The surface of the target that the binder covers is built mostly from helices. Its middle is largely nonpolar, lined with alanine, valine and leucine and broken by an occasional aromatic ring, while polar and charged side chains sit among these, especially toward one end. The target is a DUF222 domain-containing protein from Actinomycetes, and the chain shown may be only one domain of it. The binder is a 70-residue minibinder whose two helices both contact this surface. All structures and all verdicts on binding here were computed; none was measured in an experiment.

Target sequence: MGWFQNLFGGGRNRPPEIPALPPAPTSADILASVDAVQAQIEGRVPPAVTARVNRIAKTVDDMAPRLDRLGGGTAQAHTVVATATSYLPEAVGGYLRLPRDFADTRVINRGKTSLMILCDQLDLLGVTLDKISDAVSRADAVALVAHGQFLAEKFQTSSIALAPEAGLGSAQPQAPGTPGGLERP
Starting binder sequence: SAEEIMRKAQEVIAKGQETLAQIRAKSKELLAAKGGNEEEIAFQLIALQLQMTEYLMQLEELSEQLAEAQ

A model of the two together, with the target as the first chain:
């Protein structure tokens, strides 16, 4: 019975003013990290990047109160979501270190600029966060398992496309790395 | 260099295969749960799925780097 009260009573959508303490990640910590990325990109990125970051921020906003309501597993779940959102500043930071004209116009891989690569990464992260948020919100074990199957198939396709020799048996040769500085030059 | 990119890709693939095995085991555990700890098992599965998403993002980036290096 007590968990009903906690479920309904813990639904703050925006954090209060937070002291500068570095504790284990909370919902407020996660929301603040996304806010920091939104501030970092303001006036510095094309609208396509802003739109994608805002979509991710909305998904995190929707997810955060549900994480707080789900009970005893919340510390692990908060750590996972905080880890996922830490990919935002890494991706955006790489783009922002480049001069704007260079990043937006110079093709660096198969017809893609740094801007296009960033947008692709934000799309994958956004879609994955949306799927996980939807499954958690419904508390549907079958849907969550089905999302795992989707990720498994996407991983198989990506690993085969990237390393055909790896698909033939690359999982076995992790042991033969002689610790003799072979890869130090 | 293409060799360094391939080595990193092989590391990510190996980690992803290990995580996939954990996803499958945790999925069975979730479907067999009879209440009490269902939410905890679901959070553990979500954590593993998010880790797999990171590996997918890394594989996409490495694939594009490899194509440029060749």
């Amino acid at each position: 019975m007590g968990w009903f009260q906690n479920l309904f009573g813990g639904g703050r959508n925006r954090p209060p003013e937070i002291p500068a303490l570095p504790p284990a990640p909370t919902s407020a910590d996660i929301l603040a990290s996304v806010d920091a990325v939104q501030a970092q990109i303001e006036g510095r990125v094309p609208p396509a990047v802003t739109a994608r970051v805002n979509r991710i921020a909305k998904t995190v906003d929707d997810m955060a109160p549900r994480l707080d309501r789900l009970g005893g597993g919340t510390a692990q779940a908060h750590t996972v979501v905080a880890t996922a959102t830490s990919y935002l500043p890494e991706a955006v930071g790489g783009y922002l270190r480049l001069p704007r004209d260079f990043a937006d116009t110079r093709v660096i891989n198969r017809g893609k600029t740094s801007l296009m690569i960033l947008c692709d990464q934000l799309d994958l992260l956004g879609v994955t966060l949306d799927k996980i948020s939807d499954a958690v919100s419904r508390a549907d074990a079958v849907a969550l398992v089905a999302h795992g199957q989707f990720l498994a198939e996407k991983f198989q396709t990506s690993s085969i496309a990237l390393a055909p020799e790896a698909g033939l048996g690359s999982a076995q040769p992790q042991a033969p790395g002689t610790p003799g500085g072979l890869e130090r030059p | 260099s293409a060799e360094e990119i391939m080595r990193k890709a092989q590391e990510v693939i190996a980690k992803g295969q290990e995580t996939l095995a954990q996803i499958r085991a945790k999925s069975k555990e979730l479907l067999a749960a009879k209440g009490g700890n269902e939410e905890e098992i679901a959070f553990q599965l979500i954590a593993l799925q998010l880790q797999m998403t990171e590996y997918l993002m890394q594989l996409e980036e490495l694939s594009e780097q490899l194509a440029e290096a060749q």

In the starting model, binder helix 1 laid Leu20, Ser27, Leu30 and Leu31 along target residues Ala141, Val145 and Ala152. Helix 2 supplied more of the contact, from Phe43 near target Ala77 to Leu59 near target Leu162. Each variant below was built from the running best, at first this starting design, and replaced it only when predicted to bind better.

The first variant carried two mutations in helix 2, Ile46Val and Leu66Val. Ile46 packed against target Ile132 and Leu144, while Leu66 only grazed Leu162. The binder with both mutations was expected to bind the target as avidly as the running best, which stayed unchanged. Val46 kept both of its neighbors and Val66 still grazed Leu162, so trimming one carbon from each nonpolar side chain probably cost little.

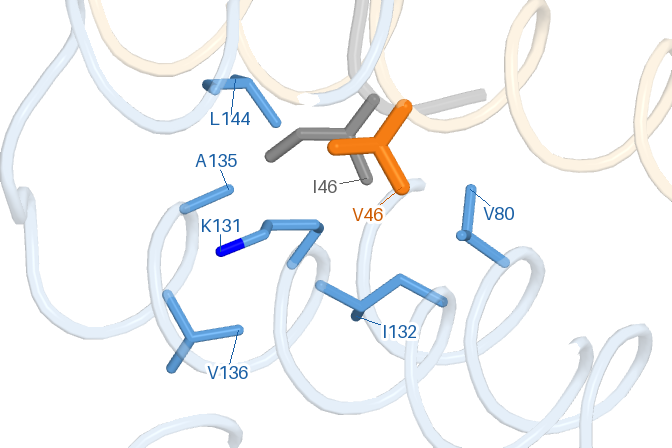
Binder mutation Ile46Val, with the old side chain in gray, the new one in orange and target residues including Ile132 and Leu144 in blue. Dashes in these pictures mark polar contacts in a single prediction; the text goes by what most predictions agree on, which may be fewer bonds.

Next came Glu54Asp. Glu54, in helix 2, hydrogen-bonded to target Tyr87 and packed against it. Predicted affinity was flat relative to the running best, which was kept. Asp54 still packed on Tyr87 but lost the hydrogen bond, as its shorter side chain might explain. That bond was apparently worth little in the prediction.

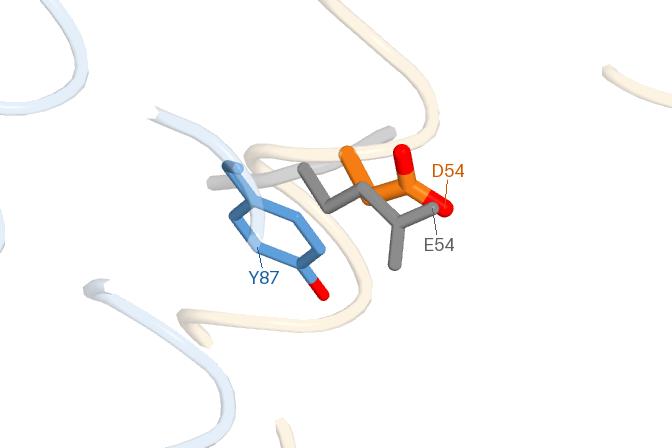
Binder mutation Glu54Asp beside target Tyr87.

The next variant paired Leu30Arg in helix 1 with Leu50Asn in helix 2. Leu30 packed on target Ala141, and Leu50 on Val80 and Ala84. The bottom line on the pair was much poorer predicted binding, and the running best stood. The model could not place this variant confidently, so there were no new contacts to read. Both mutations put a polar group where a nonpolar one had met nonpolar neighbors, a likely penalty, but the pair cannot show which did the harm.

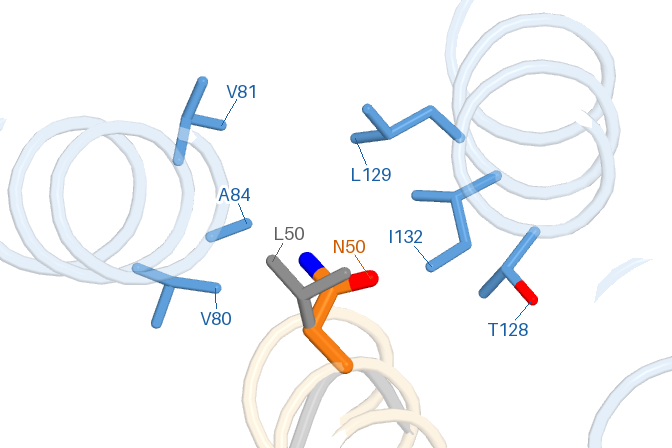
Binder mutation Leu50Asn, with the variant laid onto the earlier design's pose, near target Val80, Ala84 and Ile132.

Gly16Gln followed, in helix 1, where Gly16 lightly brushed target Phe155. It was the Gly16Gln variant whose binding was assessed here, and that binding was predicted to be weaker than that of the running best, which was retained. Again no reliable placement emerged. Glutamine is far larger than glycine, and this close to Phe155 there may have been no room for it.

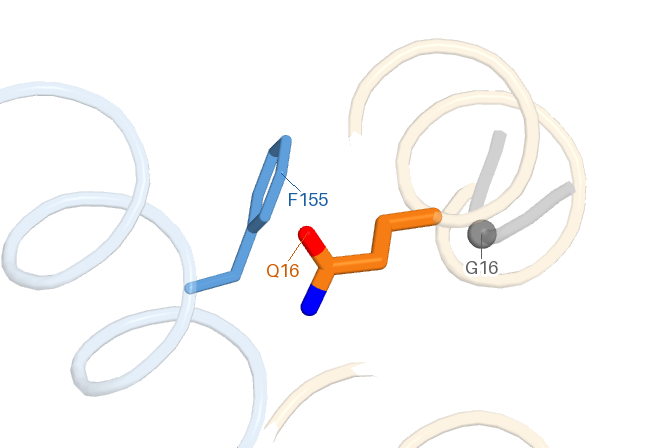
Binder mutation Gly16Gln beside target Phe155.

Glu68Asp changed a residue near the end of helix 2 that made only glancing contact with target Ile108. The binder with Asp68 was expected to bind as avidly as the running best, which carried on unaltered. Asp68 had no lasting contact with the target. Little had been touching there, so there was little to lose.

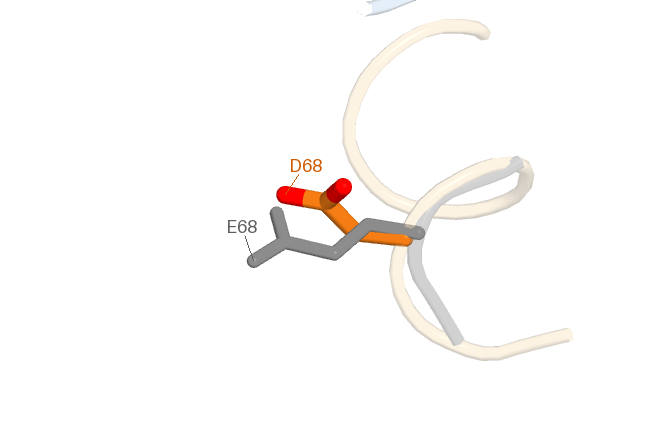
Binder mutation Glu68Asp, with the old binder laid onto the new pose and no target residue close enough to be drawn.

The next variant also altered position 68, joining Glu68Ile to Ala47Ser, both in helix 2. Ala47 had no consistent target contact, and Glu68 just skimmed Ile108. Predicted affinity went up, and this double variant became the running best. Ile68 now packed on target Phe102 and Ile108, a nonpolar side chain meeting nonpolar partners, while Ser47 merely grazed Val80. The new packing at 68 is the likelier source of the gain, though the mutations were not separated. Contacts from Ala9 to Leu162 and from Phe43 to Leu70 were lost along the way.

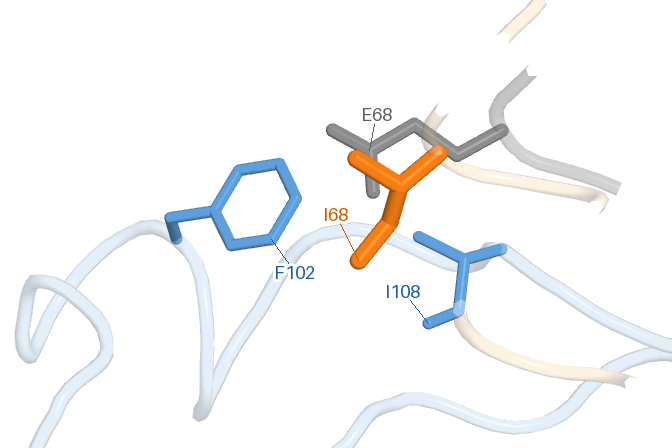
Binder mutation Glu68Ile, with the old binder laid onto the new pose, near target Phe102 and Ile108.

Ser27Ile was tried in helix 1, where Ser27 packed on target Val145. The bottom line on Ser27Ile was poorer predicted binding, so the running best remained. Ile27 kept Val145 and added Gly148, yet elsewhere Leu59 lost Ser158 and Ser63 lost Leu162. The bulkier side chain may have disturbed the fit between the two proteins, so that a local gain did not pay for itself.

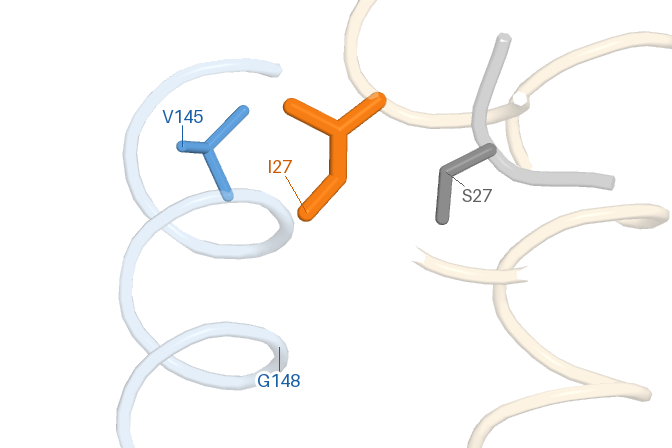
Binder mutation Ser27Ile near target Val145 and Gly148.

Two helix 2 residues were then cut back together, Met57Ala and Ala67Gly. Met57 packed on target Tyr87 and Gln121, with its backbone hydrogen-bonded to Gln121; Ala67 packed on Ile108 and Asn109. This variant's binding was predicted to be weaker than that of the running best, which was not replaced. Ala57 kept the backbone hydrogen bond but not the side-chain packing, and Gly67 only grazed Ile108. Lost side-chain contact is a reasonable explanation, with the blame unassigned between the two.

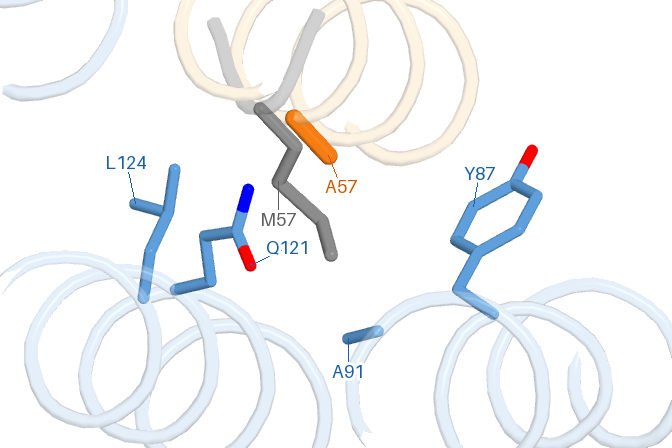
Binder mutation Met57Ala near target Tyr87, Gln121 and Leu124.

Leu59Ile reshaped a helix 2 side chain that packed on target Phe155, Ser158 and Leu162. The binder with Ile59 was expected to bind as avidly as the running best, and the latter was kept. Ile59 touched the same three residues. The two side chains are equal in size and both nonpolar, which probably explains the tie.

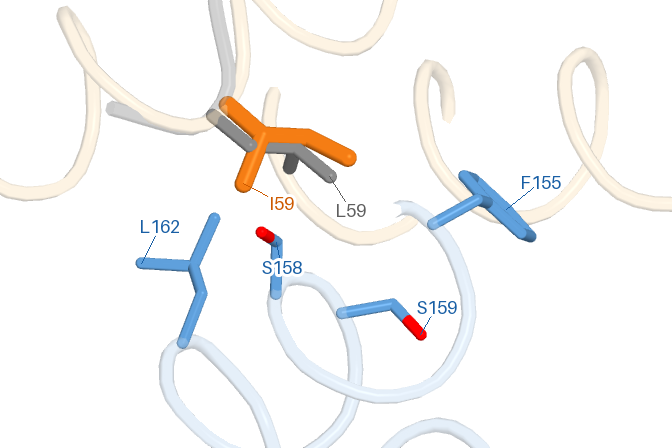
Binder mutation Leu59Ile near target Phe155, Ser158 and Leu162.

Gln49Asp fell in the middle of helix 2. The Gln49 side chain hydrogen-bonded to the backbone of target Leu144 and packed on Gly148 and Leu151. Predicted affinity dropped sharply, and the running best was unchanged. The variant had no trustworthy pose. A negative charge facing so nonpolar a patch is a plausible culprit.

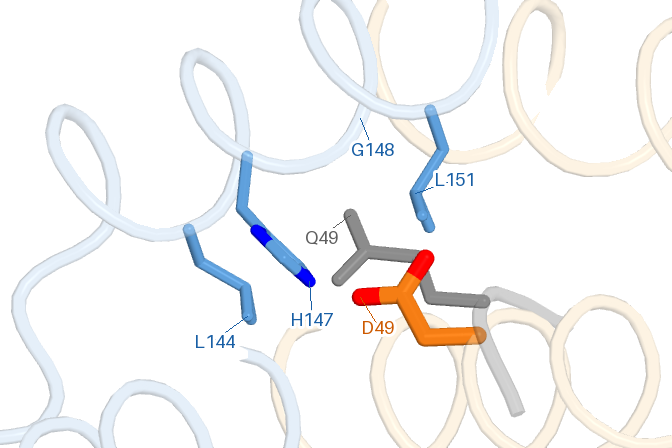
Binder mutation Gln49Asp, with the variant laid onto the earlier design's pose, near target Leu144, Gly148 and Leu151.

Met6Ser came near the start of helix 1, where Met6 lightly touched target Leu162 and Ala163. The bottom line on Met6Ser was unaffected predicted binding, and the running best stayed in place. Ser6 made no consistent contact, and the contact it gave up had been slight to begin with.

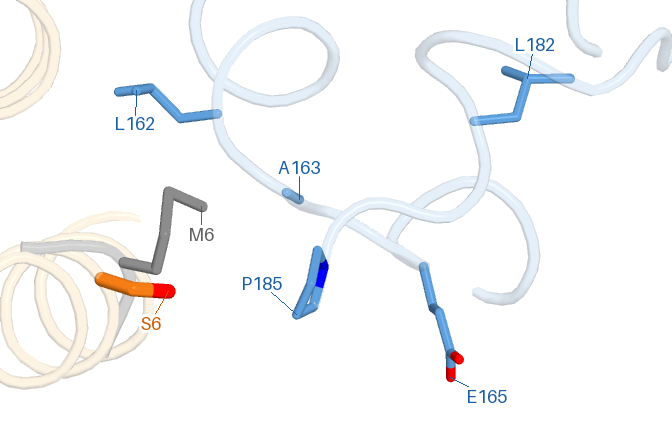
Binder mutation Met6Ser near target Leu162 and Ala163.

Glu54Ile returned to position 54, where Glu54 now packed on target Tyr87 without a hydrogen bond. This variant's binding was predicted to be on par with that of the running best, which again was kept. Ile54 reached Thr83 as well as Tyr87, and Met57 gained Leu125, but Leu50 lost Tyr87. These small trades may have canceled out.

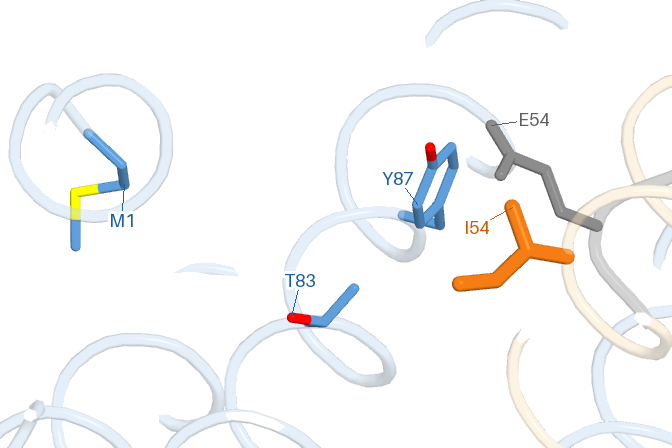
Binder mutation Glu54Ile near target Thr83 and Tyr87.

Glu60Met changed a helix 2 residue that packed on target Ile117 while holding its negative charge close to that of Asp120. The binder with Met60 was expected to bind more avidly than the running best, and it took over that role. Met60 packed on Asp120 and Gln121. Since this was the only mutation, the gain belongs to it, and removing the clash of like charges is the simplest explanation.

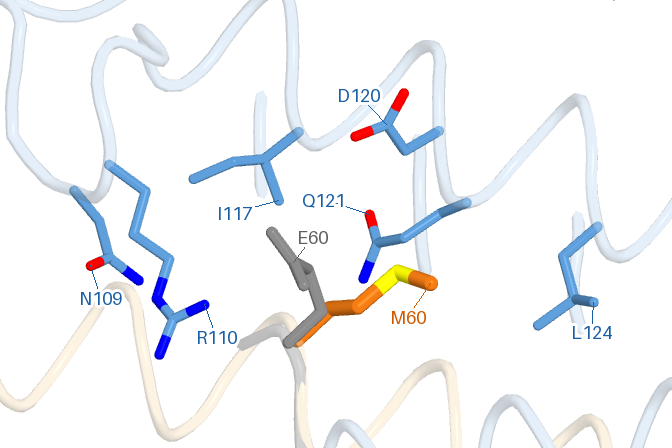
Binder mutation Glu60Met near target Ile117, Asp120 and Gln121.

Gln17Val and Leu30Arg were then combined in helix 1. Gln17 packed on target Phe155, and Leu30 on Ala141. Predicted affinity was far lower, and the running best held. Once more the model gave no dependable pose. Arg30 had also been present in the earlier failed pairing with Asn50, so its charge beside a nonpolar surface is under suspicion, but neither variant tested it alone.

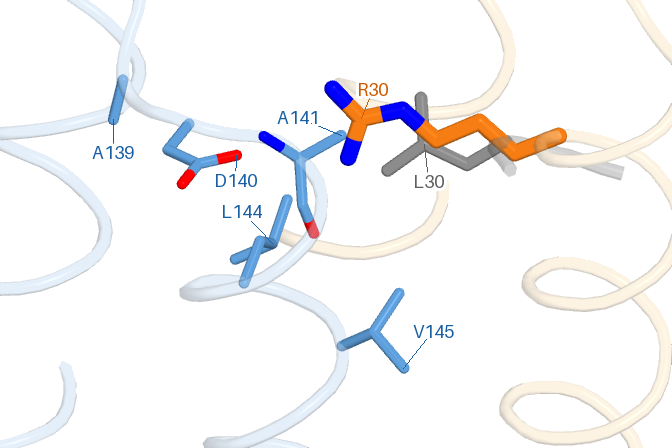
Binder mutation Leu30Arg, with the variant laid onto the earlier design's pose, near target Ala141, Leu144 and Val145.

The following variant joined Glu39Ile and Leu50Val, both in helix 2. Glu39 just brushed target Leu70 and Arg138, while Leu50 packed on Val80, Thr83, Ala84 and Tyr87. The bottom line on the pair was improved predicted binding, making it the running best. Val50 kept Thr83, Ala84 and Tyr87, and Ile39 grazed Ala139. The contacts do not explain the improvement, nor which mutation produced it.

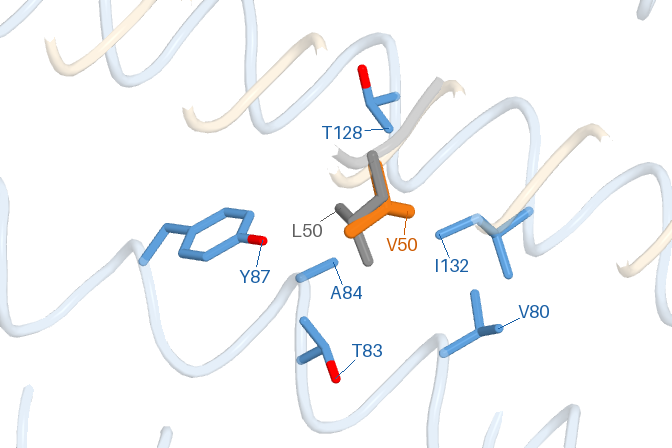
Binder mutation Leu50Val near target Val80, Thr83, Ala84 and Tyr87.

Ser27Val in helix 1 was paired with Phe43Tyr in helix 2. Ser27 packed on target Val145, and Phe43 on Gln76, Ala77 and Val136. This variant's binding was predicted to be weaker than that of the running best, which was carried on. Both new side chains kept their predecessors' contacts, and Leu30 gained Leu144, but Gln49 lost Gly148. As with Ile27, extra bulk at 27 may have been unwelcome; Tyr43 could equally have contributed.

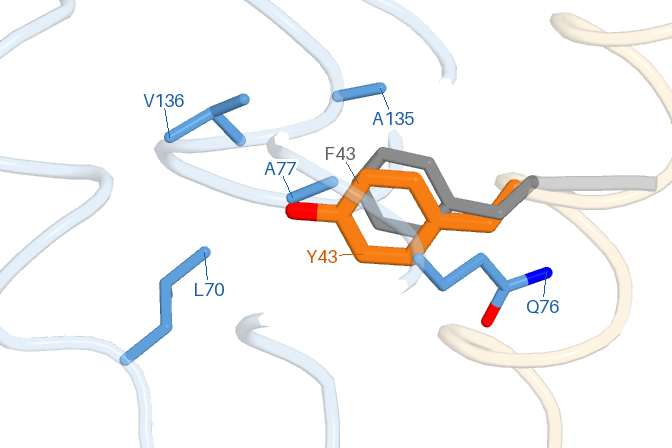
Binder mutation Phe43Tyr near target Gln76, Ala77 and Val136.

Ile13Lys in helix 1 was combined with Gln49Phe in helix 2. Ile13 packed on target Ser159. Gln49 packed on Leu144, His147, Gly148 and Leu151, and its side chain hydrogen-bonded to the backbone of Leu144. The binder with both mutations was expected to bind more avidly than the running best, and so replaced it. Phe49 gave up the hydrogen bond but kept all four packing partners, while the Lys13 side chain hydrogen-bonded to the backbone of Ser159. An aromatic ring suits that nonpolar patch, and lysine suits a polar partner, but their shares of the gain are unknown.

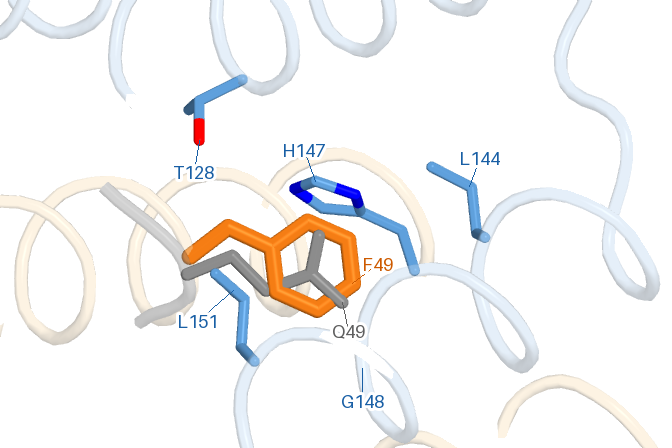
Binder mutation Gln49Phe near target Leu144, His147, Gly148 and Leu151.

Glu54Gly came back to position 54, where Glu54 was once more hydrogen-bonded to target Tyr87 and packed on it. Predicted affinity rose, and this variant became the running best. Gly54 only skimmed Tyr87, but the whole pose shifted and the backbone of Val50 formed a hydrogen bond to Tyr87. Removing the side chain may have allowed a closer approach, though the contacts do not settle the matter.

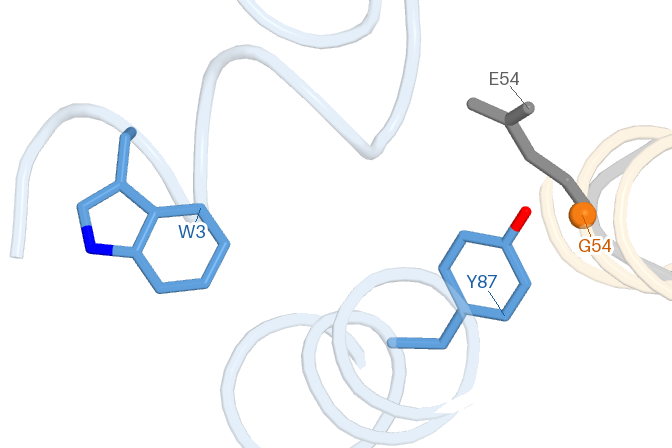
Binder mutation Glu54Gly near target Trp3 and Tyr87.

That Glu54Gly variant was the best design overall, predicted to bind far more strongly than the starting one. It carried Ile13Lys, Glu39Ile, Ala47Ser, Gln49Phe, Leu50Val, Glu54Gly, Glu60Met and Glu68Ile.

Best binder sequence: SAEEIMRKAQEVKAKGQETLAQIRAKSKELLAAKGGNEIEIAFQLISLFVQMTGYLMQLMELSEQLAIAQ

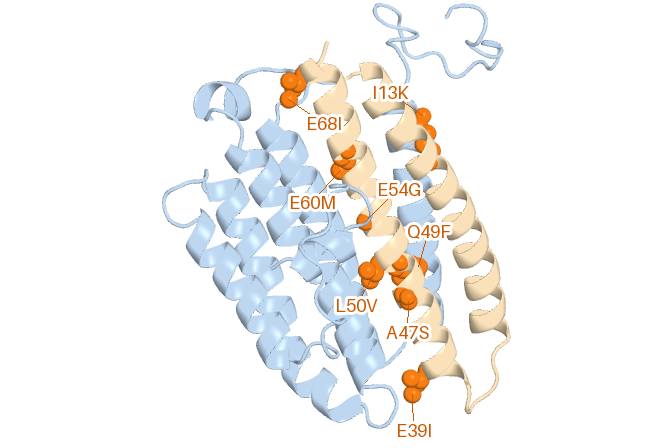
The whole complex, with the target in pale blue, the binder in pale orange and the side chains that differ from the starting design as orange spheres.

What this target wants, as far as the predictions go, is a mostly nonpolar face on helix 2, supported by a slimmer one on helix 1. In helix 2, positions 46, 49, 50, 52, 56, 57 and 59 carried the center. Valine was tolerated at 46 alongside a second mutation, and isoleucine at 59 on its own. Position 49 favored phenylalanine, in a paired variant, and aspartate there was strongly disfavored. Valine served at 50, also in a pair. Methionine at 57 looked worth keeping, although its loss was tested only together with that of Ala67.

Toward the end of helix 2, the predictions favored methionine over glutamate at 60, close to target Asp120, and probably isoleucine at 68, against target Phe102 and Ile108. Position 54 needed no large side chain: aspartate and isoleucine changed nothing, and glycine helped in the later background. Polar contacts still had a place at the rim, where Ser63 hydrogen-bonded to target Asn109 and Glu64 to Ser114.

In helix 1, the predictions favored keeping glycine at 16 and a small residue at 27, and leaving leucine at 30, where arginine appeared in two much weaker pairs. Lysine at 13 was compatible with improvement, without proof that it caused any. The main things to avoid were charge against the nonpolar center, negative charge near Asp120, and added bulk where helix 1 lies close to the target.